Biochemist: The target is a leucine-rich repeat domain from Hexamita inflata.

Target sequence: MKRKYQNKINLYYSRFGPFLEINNDPQVRALSFVVELGVTDLRFENCPNARKIPGTIKQLILYFSNLKTVKLAEGAVNLERLYMCSGNAIVNANGLRALQKLNHLDLEKNKLIDLSAIEYLKAKGCLKGLDTNNQSQPSQQEIDESRLW

Starting minibinder: MSRERDEMSLTVYIPRDIVDEVKDIAVRLANIILKEYDLTVSNLEPIVARLPVNGSLEIRLPNGGTLRLTLERLSDDDDDVLVFRITVIYEED

A model of the two together, with the target as the first chain:
């Protein structure tokens, strides 16, 4: 793949279908255009003003966004694969309870303090892959930020 | 006061054997911008089919505004994966 042409919004076609990547775009707020492009696989990097991932998304990769919660993803109820293992500091994952189609979840290298939502999903038997390894302790500021919503 | 201008740009990486789909992507991008301004253009597909590679096309809108589309190939001719930049610009009359 030739990365020298990469822009803020990149659409990749492969034998697995279209995949959309949105990088470092503070002007992205509503994501209805993702629906209009017909994409179900979305990678998101550092889009601080983005709100609510559309319910049509089945795979979501959220990297380098300094997120403290999973709030951005909780409305994507058809989500099957969620990866947030790079550049985040997730403390609060309670929104995951709604994601009952989730079969792969990667929250490695975050700051989780409560695994109850993840244990709920495990008990339902749908998770095929799970990574919650390498959690560090959140600061009090990070805990407080995870409750500001 | 000032006339509204809106721009959206998309970089598309597409295998050579399905490159004809790039103009369908351009139609979708145009409709995304038109929808923000509550506009519809009938028969947009055959109009966009005339958009030349490394060229541009202007469409006069029902509200008097203009939609400008550009399609730029960024990759070499012999690449297996072609790279395009599609830009859509809306300008109010």
């Amino acid at each position: 793949m030739k990365r020298k042409y990469q822009n803020k919004i990149n659409l990749y076609y492969s034998r697995f279908g279209p995949f959309l990547e949105i990088n470092n775009d503070p002007q992205v707020r509503a994501l209805s255009f993702v629906v209009e492009l017909g994409v179900t696989d979305l990678r998101f990097e550092n889009c601080p003003n983005a709100r609510k991932i559309p319910g049509t998304i089945k795979q979501l990769i959220l990297y380098f966004s300094n997120l403290k919660t999973v709030k951005l993803a909780e409305g994507a109820v058809n989500l099957e694969r969620l990866y947030m293992c790079s550049g985040n500091a997730i403390v609060n994952a309670n929104g995951l309870r709604a994601l009952q189609k989730l079969n792969h979840l990667d929250l490695e290298k975050n700051k989780l303090i409560d695994l109850s939502a993840i244990e709920y999903l495990k008990a339902k038997g749908c998770l095929k892959g799970l990574d919650t390894n390498n959690q560090s302790q959140p600061s009090q500021q990070e805990i407080d930020e995870s409750r500001l919503w | 006061m000032s006339r509204e201008r809106d721009e959206m740009s998309l970089t598309v990486y597409i295998p050579r054997d399905i490159v004809d789909e790039v103009k369908d992507i351009a139609v979708r991008l145009a409709n995304i911008i038109l929808k923000e301004y509550d506009l519809t253009v009938s028969n947009l597909e055959p109009i966009v089919a005339r958009l030349p590679v490394n060229g541009s096309l202007e469409i006069r809108l029902p509200n008097g505004g203009t939609l400008r589309l550009t399609l730029e190939r960024l990759s070499d001719d012999d690449d297996d994966v072609l790279v395009f930049r599609i830009t859509v610009i809306y300008e109010e009359d």

Structural biologist: Every structure and binding effect discussed here is computed, not measured.

Biochemist: What does Leu10Ile + Asp79Pro do to the binder?

Structural biologist: Leu10, in its first strand, packs against target Ile9 and Leu11, while loop residue Asp79 forms a salt bridge with target Lys2. Predicted binding is greatly reduced, with no reliable pose. Proline removes a charge and constrains the loop, but either substitution could be responsible.

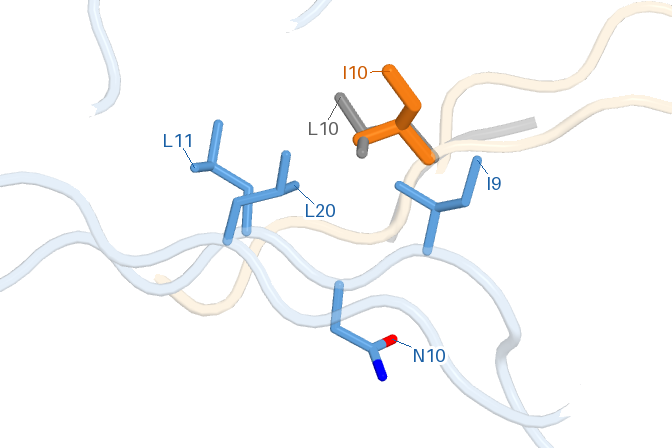
Leu10Ile near target Ile9 and Leu11, with the old side chain gray, the new one orange and target residues blue. Each close-up shows one of several predicted models, with close polar atoms joined by dashes; only those that persist from model to model count as bonds in the text.

Biochemist: And Met8Val + Ser9Trp + Arg28Trp?

Structural biologist: On the first strand, Met8 contacts target Phe33 and Ser9 grazes target Asn7 and Ile9. Arg28, in the first helix, hydrogen-bonds to the backbone of target Glu36 and rests on Leu37. The variant is predicted to bind far worse and has no dependable placement. Two tryptophans may be too bulky.

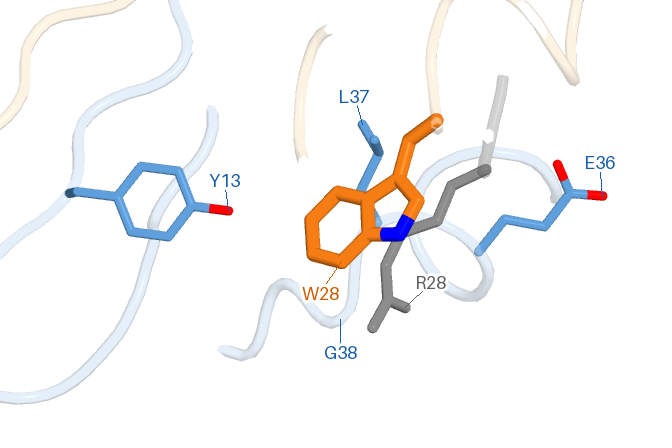
Arg28Trp beside target Glu36 and Leu37.

Biochemist: How about Val12Leu + Ile32Met?

Structural biologist: Strand residue Val12 brushes target Leu11, and helix residue Ile32 packs against target Phe33, Glu36 and Leu37. This is predicted to impair binding. Leu12 gains packing on target Leu11, but Met32 keeps only Phe33, and binder Tyr13 leaves target Tyr5. Long, flexible methionine may fit the target's helix poorly.

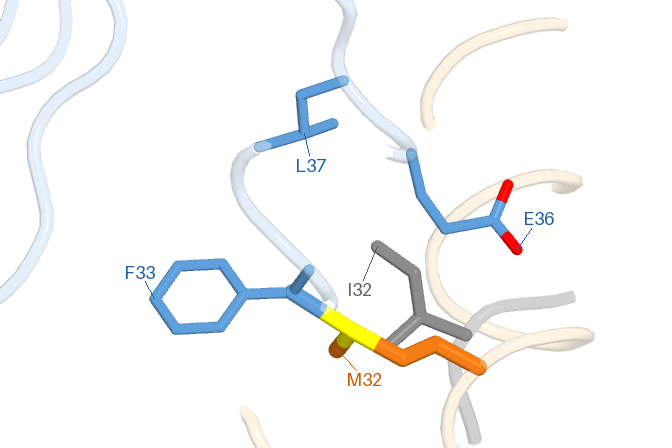
Ile32Met with target Phe33, Glu36 and Leu37.

Biochemist: What happens with Val12Glu + Tyr13Phe + Pro15Ala?

Structural biologist: Val12 makes only that light contact. Binder Tyr13 hydrogen-bonds to the backbone of target Lys2 and Gln6, packs against Tyr5, Asn10 and Tyr12, and pairs its backbone with the target's strand. Pro15 rests on the target's own Tyr13. The variant is much less likely to bind, by the model. It docks differently, with none of the new residues in steady contact. The lost hydroxyl or a charge near target Leu11 could be the cause.

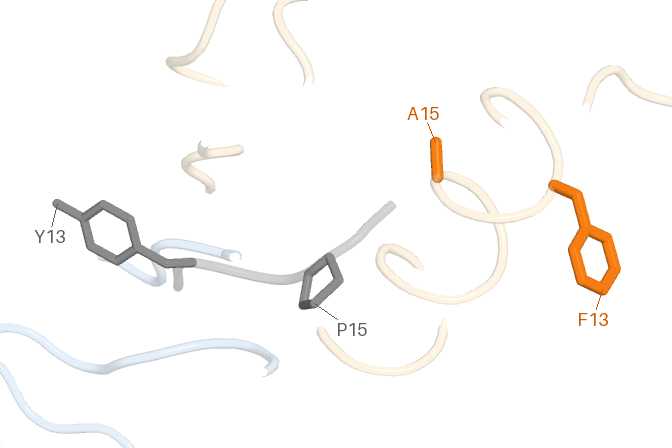
Tyr13Phe + Pro15Ala, with the old binder overlaid on the new pose and no target residue near enough to draw.

Biochemist: What about Ile32Leu + Val83Met?

Structural biologist: Ile32 sits against the target's helix, and Val83, in the fourth strand, touches target Tyr5. The pair is predicted to diminish binding sharply. The binder shifts, Leu32 misses target Leu37, and binder positions 13, 74 and 83 lose target Tyr5. Leucine's different branching may unsettle the helix contact.

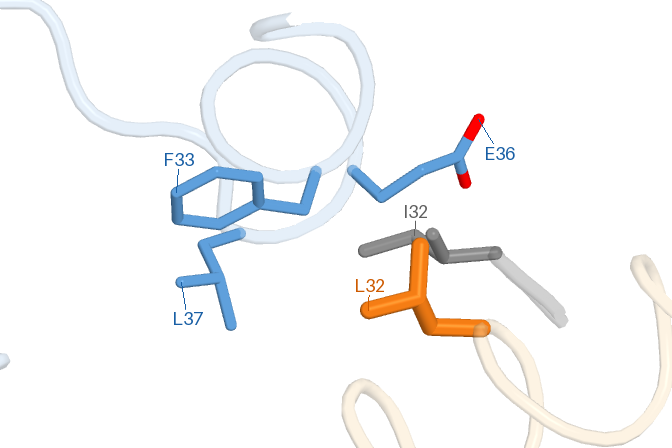
Ile32Leu against target Phe33, Glu36 and Leu37.

Biochemist: And Tyr13Asn + Ile14Trp?

Structural biologist: Binder Tyr13 has that broad network, and neighboring Ile14 packs against target Tyr13. Predicted binding is severely reduced, and no convincing pose emerges. Asparagine probably cannot replace the aromatic ring, and tryptophan may crowd the paired strands.

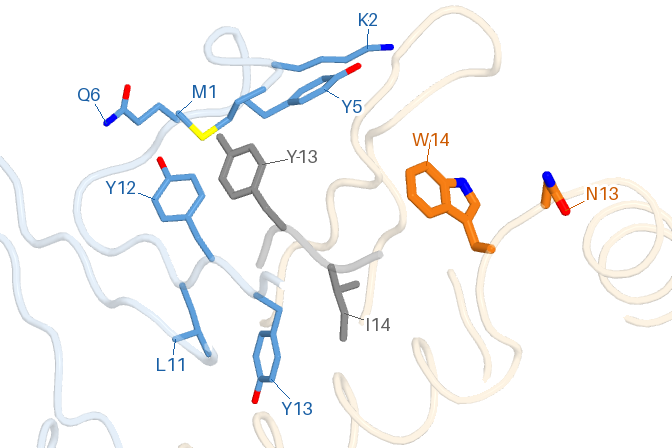
Tyr13Asn + Ile14Trp overlaid on the earlier pose, near target Tyr5, Tyr12 and Tyr13.

Biochemist: How does Ser9Thr + Pro15Tyr + Lys35Leu fare?

Structural biologist: Ser9 skims the target, Pro15 lies on target Tyr13, and helix residue Lys35 forms a salt bridge with target Glu36. It is predicted to bind far worse. The pose moves, Thr9 still only skims, Tyr15 meets target Ser14, and the salt bridge disappears. New contacts, including binder Asp17 with target Arg15, apparently do not compensate.

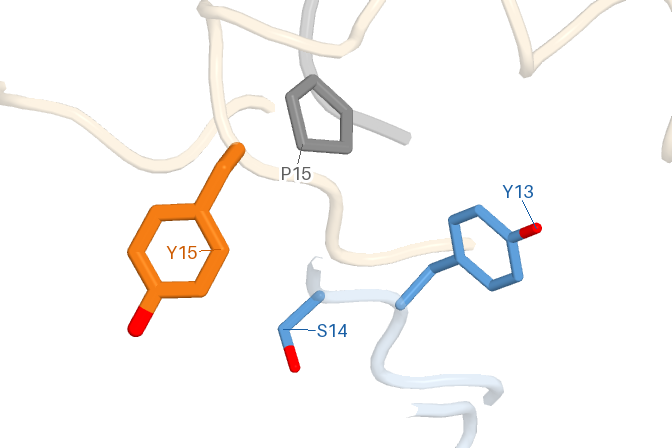
Pro15Tyr near target Tyr13 and Ser14.

Biochemist: What does Arg28Met + Val83Thr give?

Structural biologist: Arg28 engages target Glu36 and Leu37, and Val83 touches target Tyr5. This is predicted to diminish binding. The binder shifts away from Tyr5, while Met28 keeps Leu37 but loses the hydrogen bond. A polar or basic tip may suit this spot near the end of the target's helix.

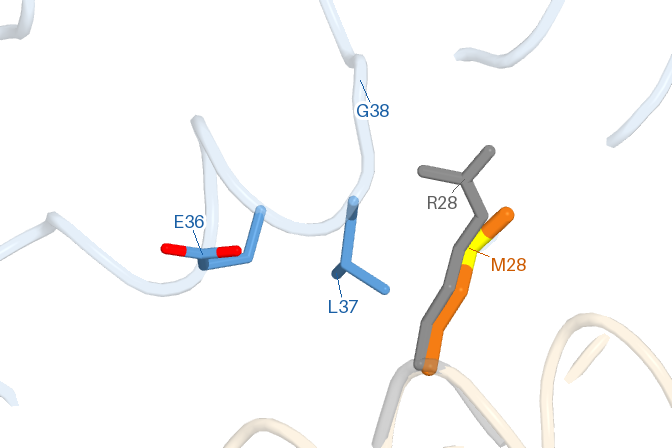
Arg28Met beside target Glu36, Leu37 and Gly38.

Biochemist: And Leu10Ile + Ile25Val + Arg85Asn?

Structural biologist: Leu10 and helix residue Ile25 both pack against target Leu11, with Ile25 also reaching target Tyr13. Arg85, in the fourth strand, grazes target Tyr5 and Asn7. The variant is far less likely to bind, by the model. With no trustworthy pose, contacts cannot explain why.

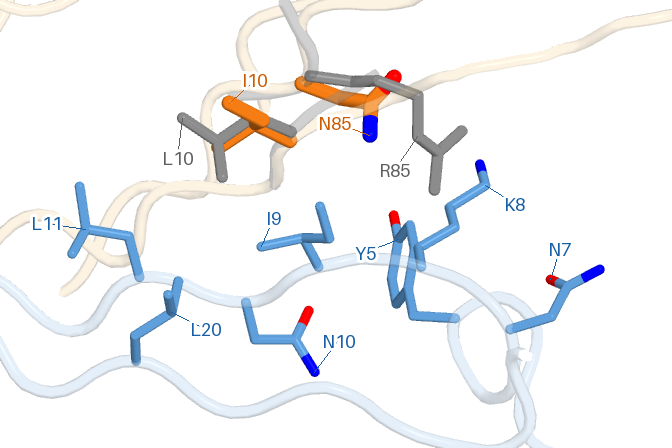
Leu10Ile + Arg85Asn near target Tyr5, Asn7, Ile9 and Leu11.

Biochemist: What about Thr11Gly + Asp79Trp?

Structural biologist: Thr11 makes backbone hydrogen bonds with target Ile9 and Leu11, and Asp79 pairs with target Lys2. This is predicted to impair binding heavily, leaving no reliable pose. Glycine retains the backbone groups, but its flexibility may loosen the strand, and tryptophan cannot form the salt bridge.

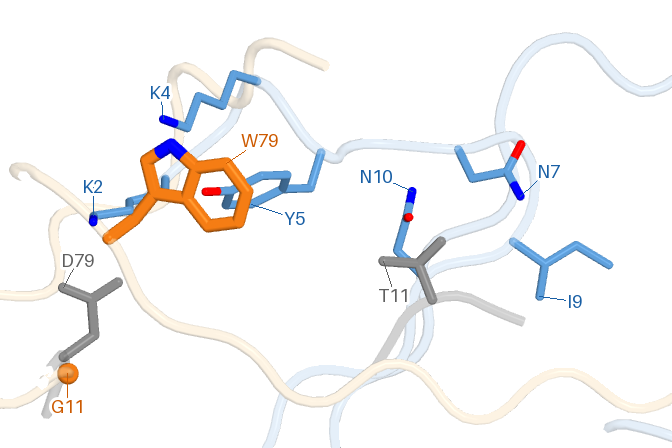
Thr11Gly + Asp79Trp overlaid on the earlier pose, near target Lys2, Ile9 and Asn10.

Biochemist: How about Ile18Phe + Asp79Gln?

Structural biologist: Both sit in loops, Ile18 against target Tyr13 and Asp79 against target Lys2. Predicted binding is greatly reduced. Phe18 moves to target Ser14, Gln79 finds no steady partner, and binder Leu10 and Ile25 lose target Leu11. The larger ring may displace the binder, though the lost charge could contribute.

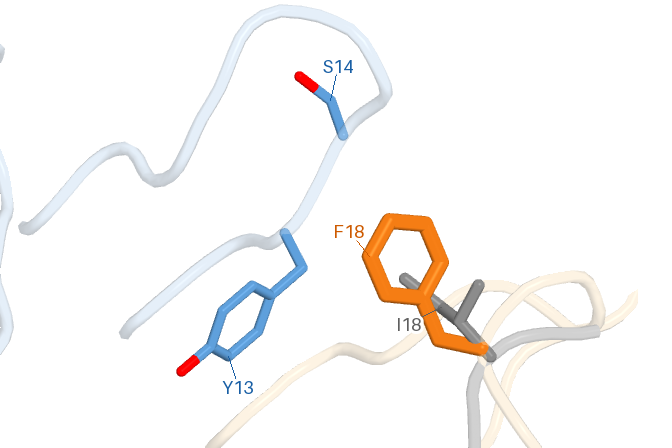
Ile18Phe beside target Tyr13 and Ser14.

Biochemist: And Glu21Ser + Ile25Thr + Arg28His?

Structural biologist: Along the first helix, Glu21 brushes target Tyr13, Ile25 covers target Leu11 and Tyr13, and Arg28 meets target Glu36 and Leu37. Predicted binding is essentially unchanged, so the starting design remains the parent sequence. Ser21 stays marginal, Thr25 hydrogen-bonds to target Tyr13, and His28 keeps the bond to the Glu36 backbone. Polar contacts may offset lost packing.

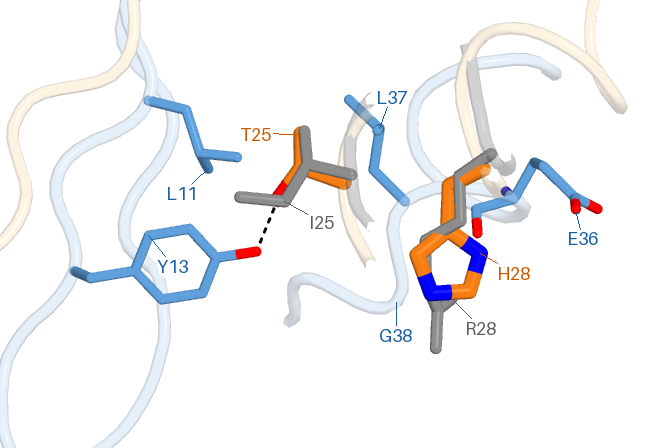
Ile25Thr + Arg28His with target Leu11, Tyr13, Glu36 and Leu37.

Biochemist: What does Ile32Ala + Val83Ile do?

Structural biologist: Ile32 contacts target Phe33, Glu36 and Leu37, and Val83 contacts target Tyr5. The pair is predicted to improve binding and becomes the parent sequence. Ala32 retains Phe33 and Glu36, while binder Leu10 gains target Leu37. A small side chain may let the helices settle together, although Ile83 could also contribute. Binder positions 13, 74 and 83 lose target Tyr5 here too, so that loss alone probably does not explain the earlier setbacks.

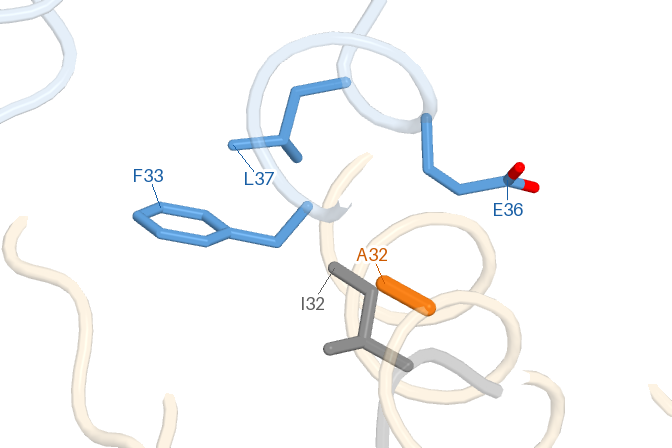
Ile32Ala facing target Phe33, Glu36 and Leu37.

Biochemist: From that parent sequence, what about Pro15Tyr + Asn31His + Ala32Leu?

Structural biologist: Pro15 touches target Tyr13, helix residue Asn31 touches target Glu36, and Ala32 meets Phe33 and Glu36. The variant is predicted to bind much worse. The pose shifts, Tyr15 moves to target Ser14, and His31 loses contact. Leu32 keeps both partners, but its bulk may push the helices apart.

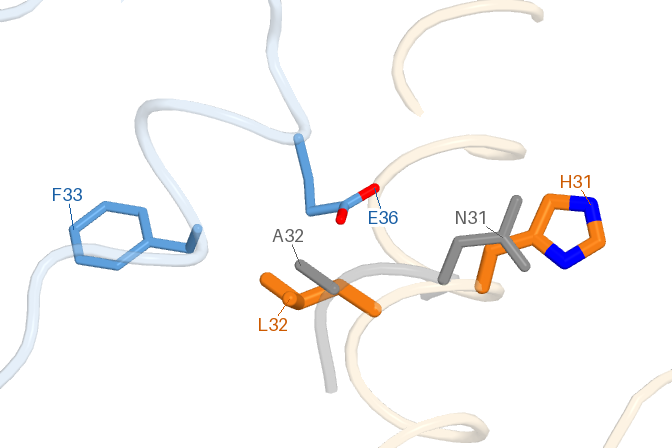
Asn31His + Ala32Leu beside target Phe33 and Glu36.

Biochemist: And Leu10Ile + Ile18Leu + Arg28Lys?

Structural biologist: Leu10 packs against target Ile9, Leu11 and Leu37, Ile18 against target Tyr13, and Arg28 engages target Glu36 and Leu37. This is predicted to boost binding, and all three carry into the new parent sequence. Ile10 drops Leu37, which Lys28 keeps while losing the hydrogen bond. Leu18 adds target Ser14, and binder Val12 gains target Leu11. Better packing along the strand may explain it, though no substitution is isolated. Leu10Ile, present in two unfavorable trials, is evidently tolerated in this setting.

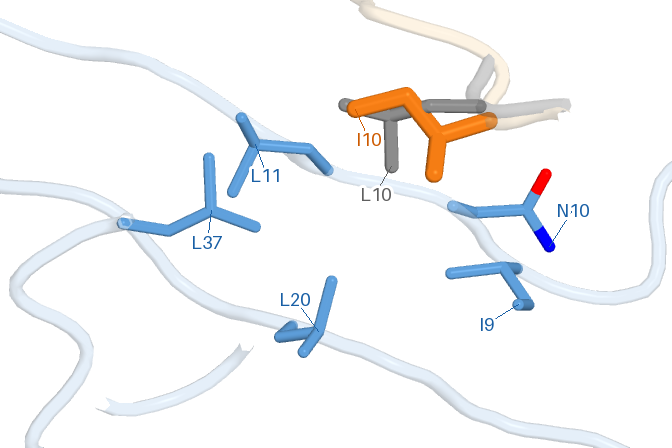
Leu10Ile among target Ile9, Leu11 and Leu37.

Biochemist: How does Ala32Leu + Leu74Pro fare?

Structural biologist: Ala32 faces target Phe33 and Glu36, while loop residue Leu74 now has no steady contact. Predicted binding is sharply reduced. Leu32 trades Glu36 for Leu37, binder Met8 loses Phe33, and binder Ile14 and Glu21 lose target Tyr13. Crowding at position 32 is again plausible, though Pro74, also out of contact, might distort its loop.

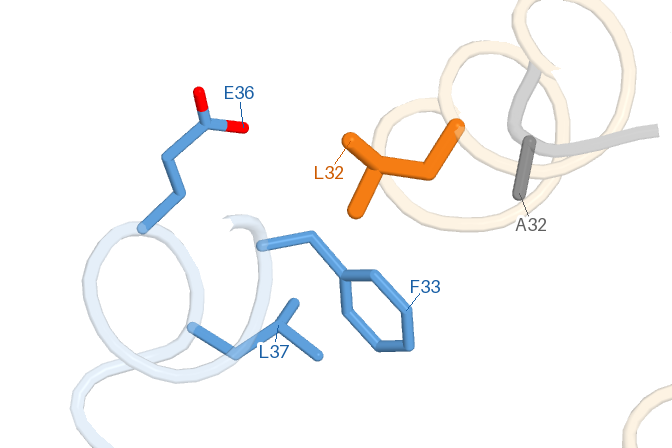
Ala32Leu near target Phe33, Glu36 and Leu37, with the old binder overlaid on the new pose.

Biochemist: What about Met8Leu + Ile47Tyr?

Structural biologist: Met8 rests on target Phe33, and Ile47, in the second helix, has no lasting target contact. Predicted binding is about the same, and neither substitution is kept. Leu8 preserves the hydrophobic contact and Tyr47 stays off the interface, which probably explains it.

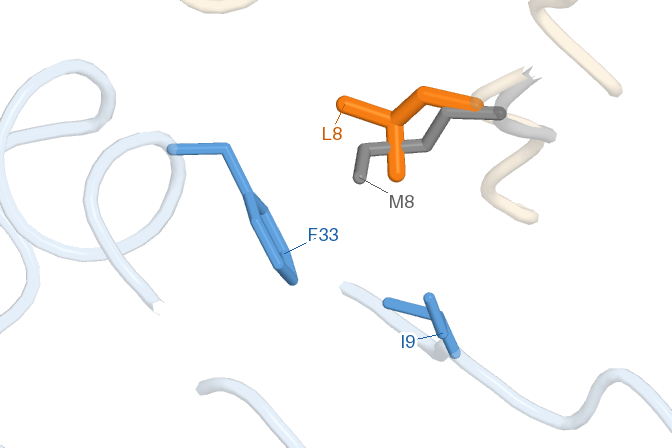
Met8Leu near target Ile9 and Phe33.

Biochemist: Which design is best overall?

Structural biologist: The one carrying Leu10Ile + Ile18Leu + Arg28Lys + Ile32Ala + Val83Ile. It is predicted to bind better than the start, with a confidently modelled interface.

Final minibinder: MSRERDEMSITVYIPRDLVDEVKDIAVKLANAILKEYDLTVSNLEPIVARLPVNGSLEIRLPNGGTLRLTLERLSDDDDDVLIFRITVIYEED

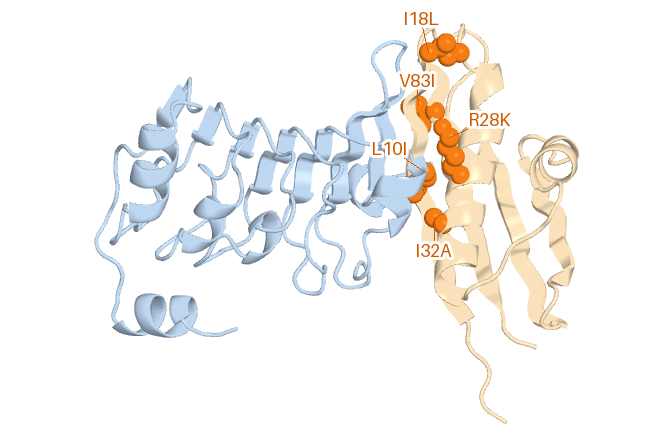
The final complex, with the target pale blue, the binder pale orange and side chains that differ from the start as orange spheres.

Biochemist: So what does this target want from a binder?

Structural biologist: The predictions favor a strand that pairs with the target's strand through the backbones of binder Thr11 and Tyr13, with that tyrosine's ring against target Asn10 and Tyr12. Aliphatic side chains at binder positions 10, 12, 14, 18 and 25 cover target Ile9, Leu11 and Tyr13, although threonine at 25 is tolerated in one combination.

Against the target's helix, they favor methionine or leucine at binder position 8, lysine, arginine or histidine at 28, and a small residue at 32. Around the rim, binder Lys35 and Asp17 pair with target Glu36 and Arg15, while contact with target Tyr5 appears dispensable.

They disfavor leucine or methionine at binder position 32, large aromatics at 14, 15, 18 or 28, glycine at 11 and replacing binder Tyr13. Since every trial combines substitutions, these single-position preferences remain inferences.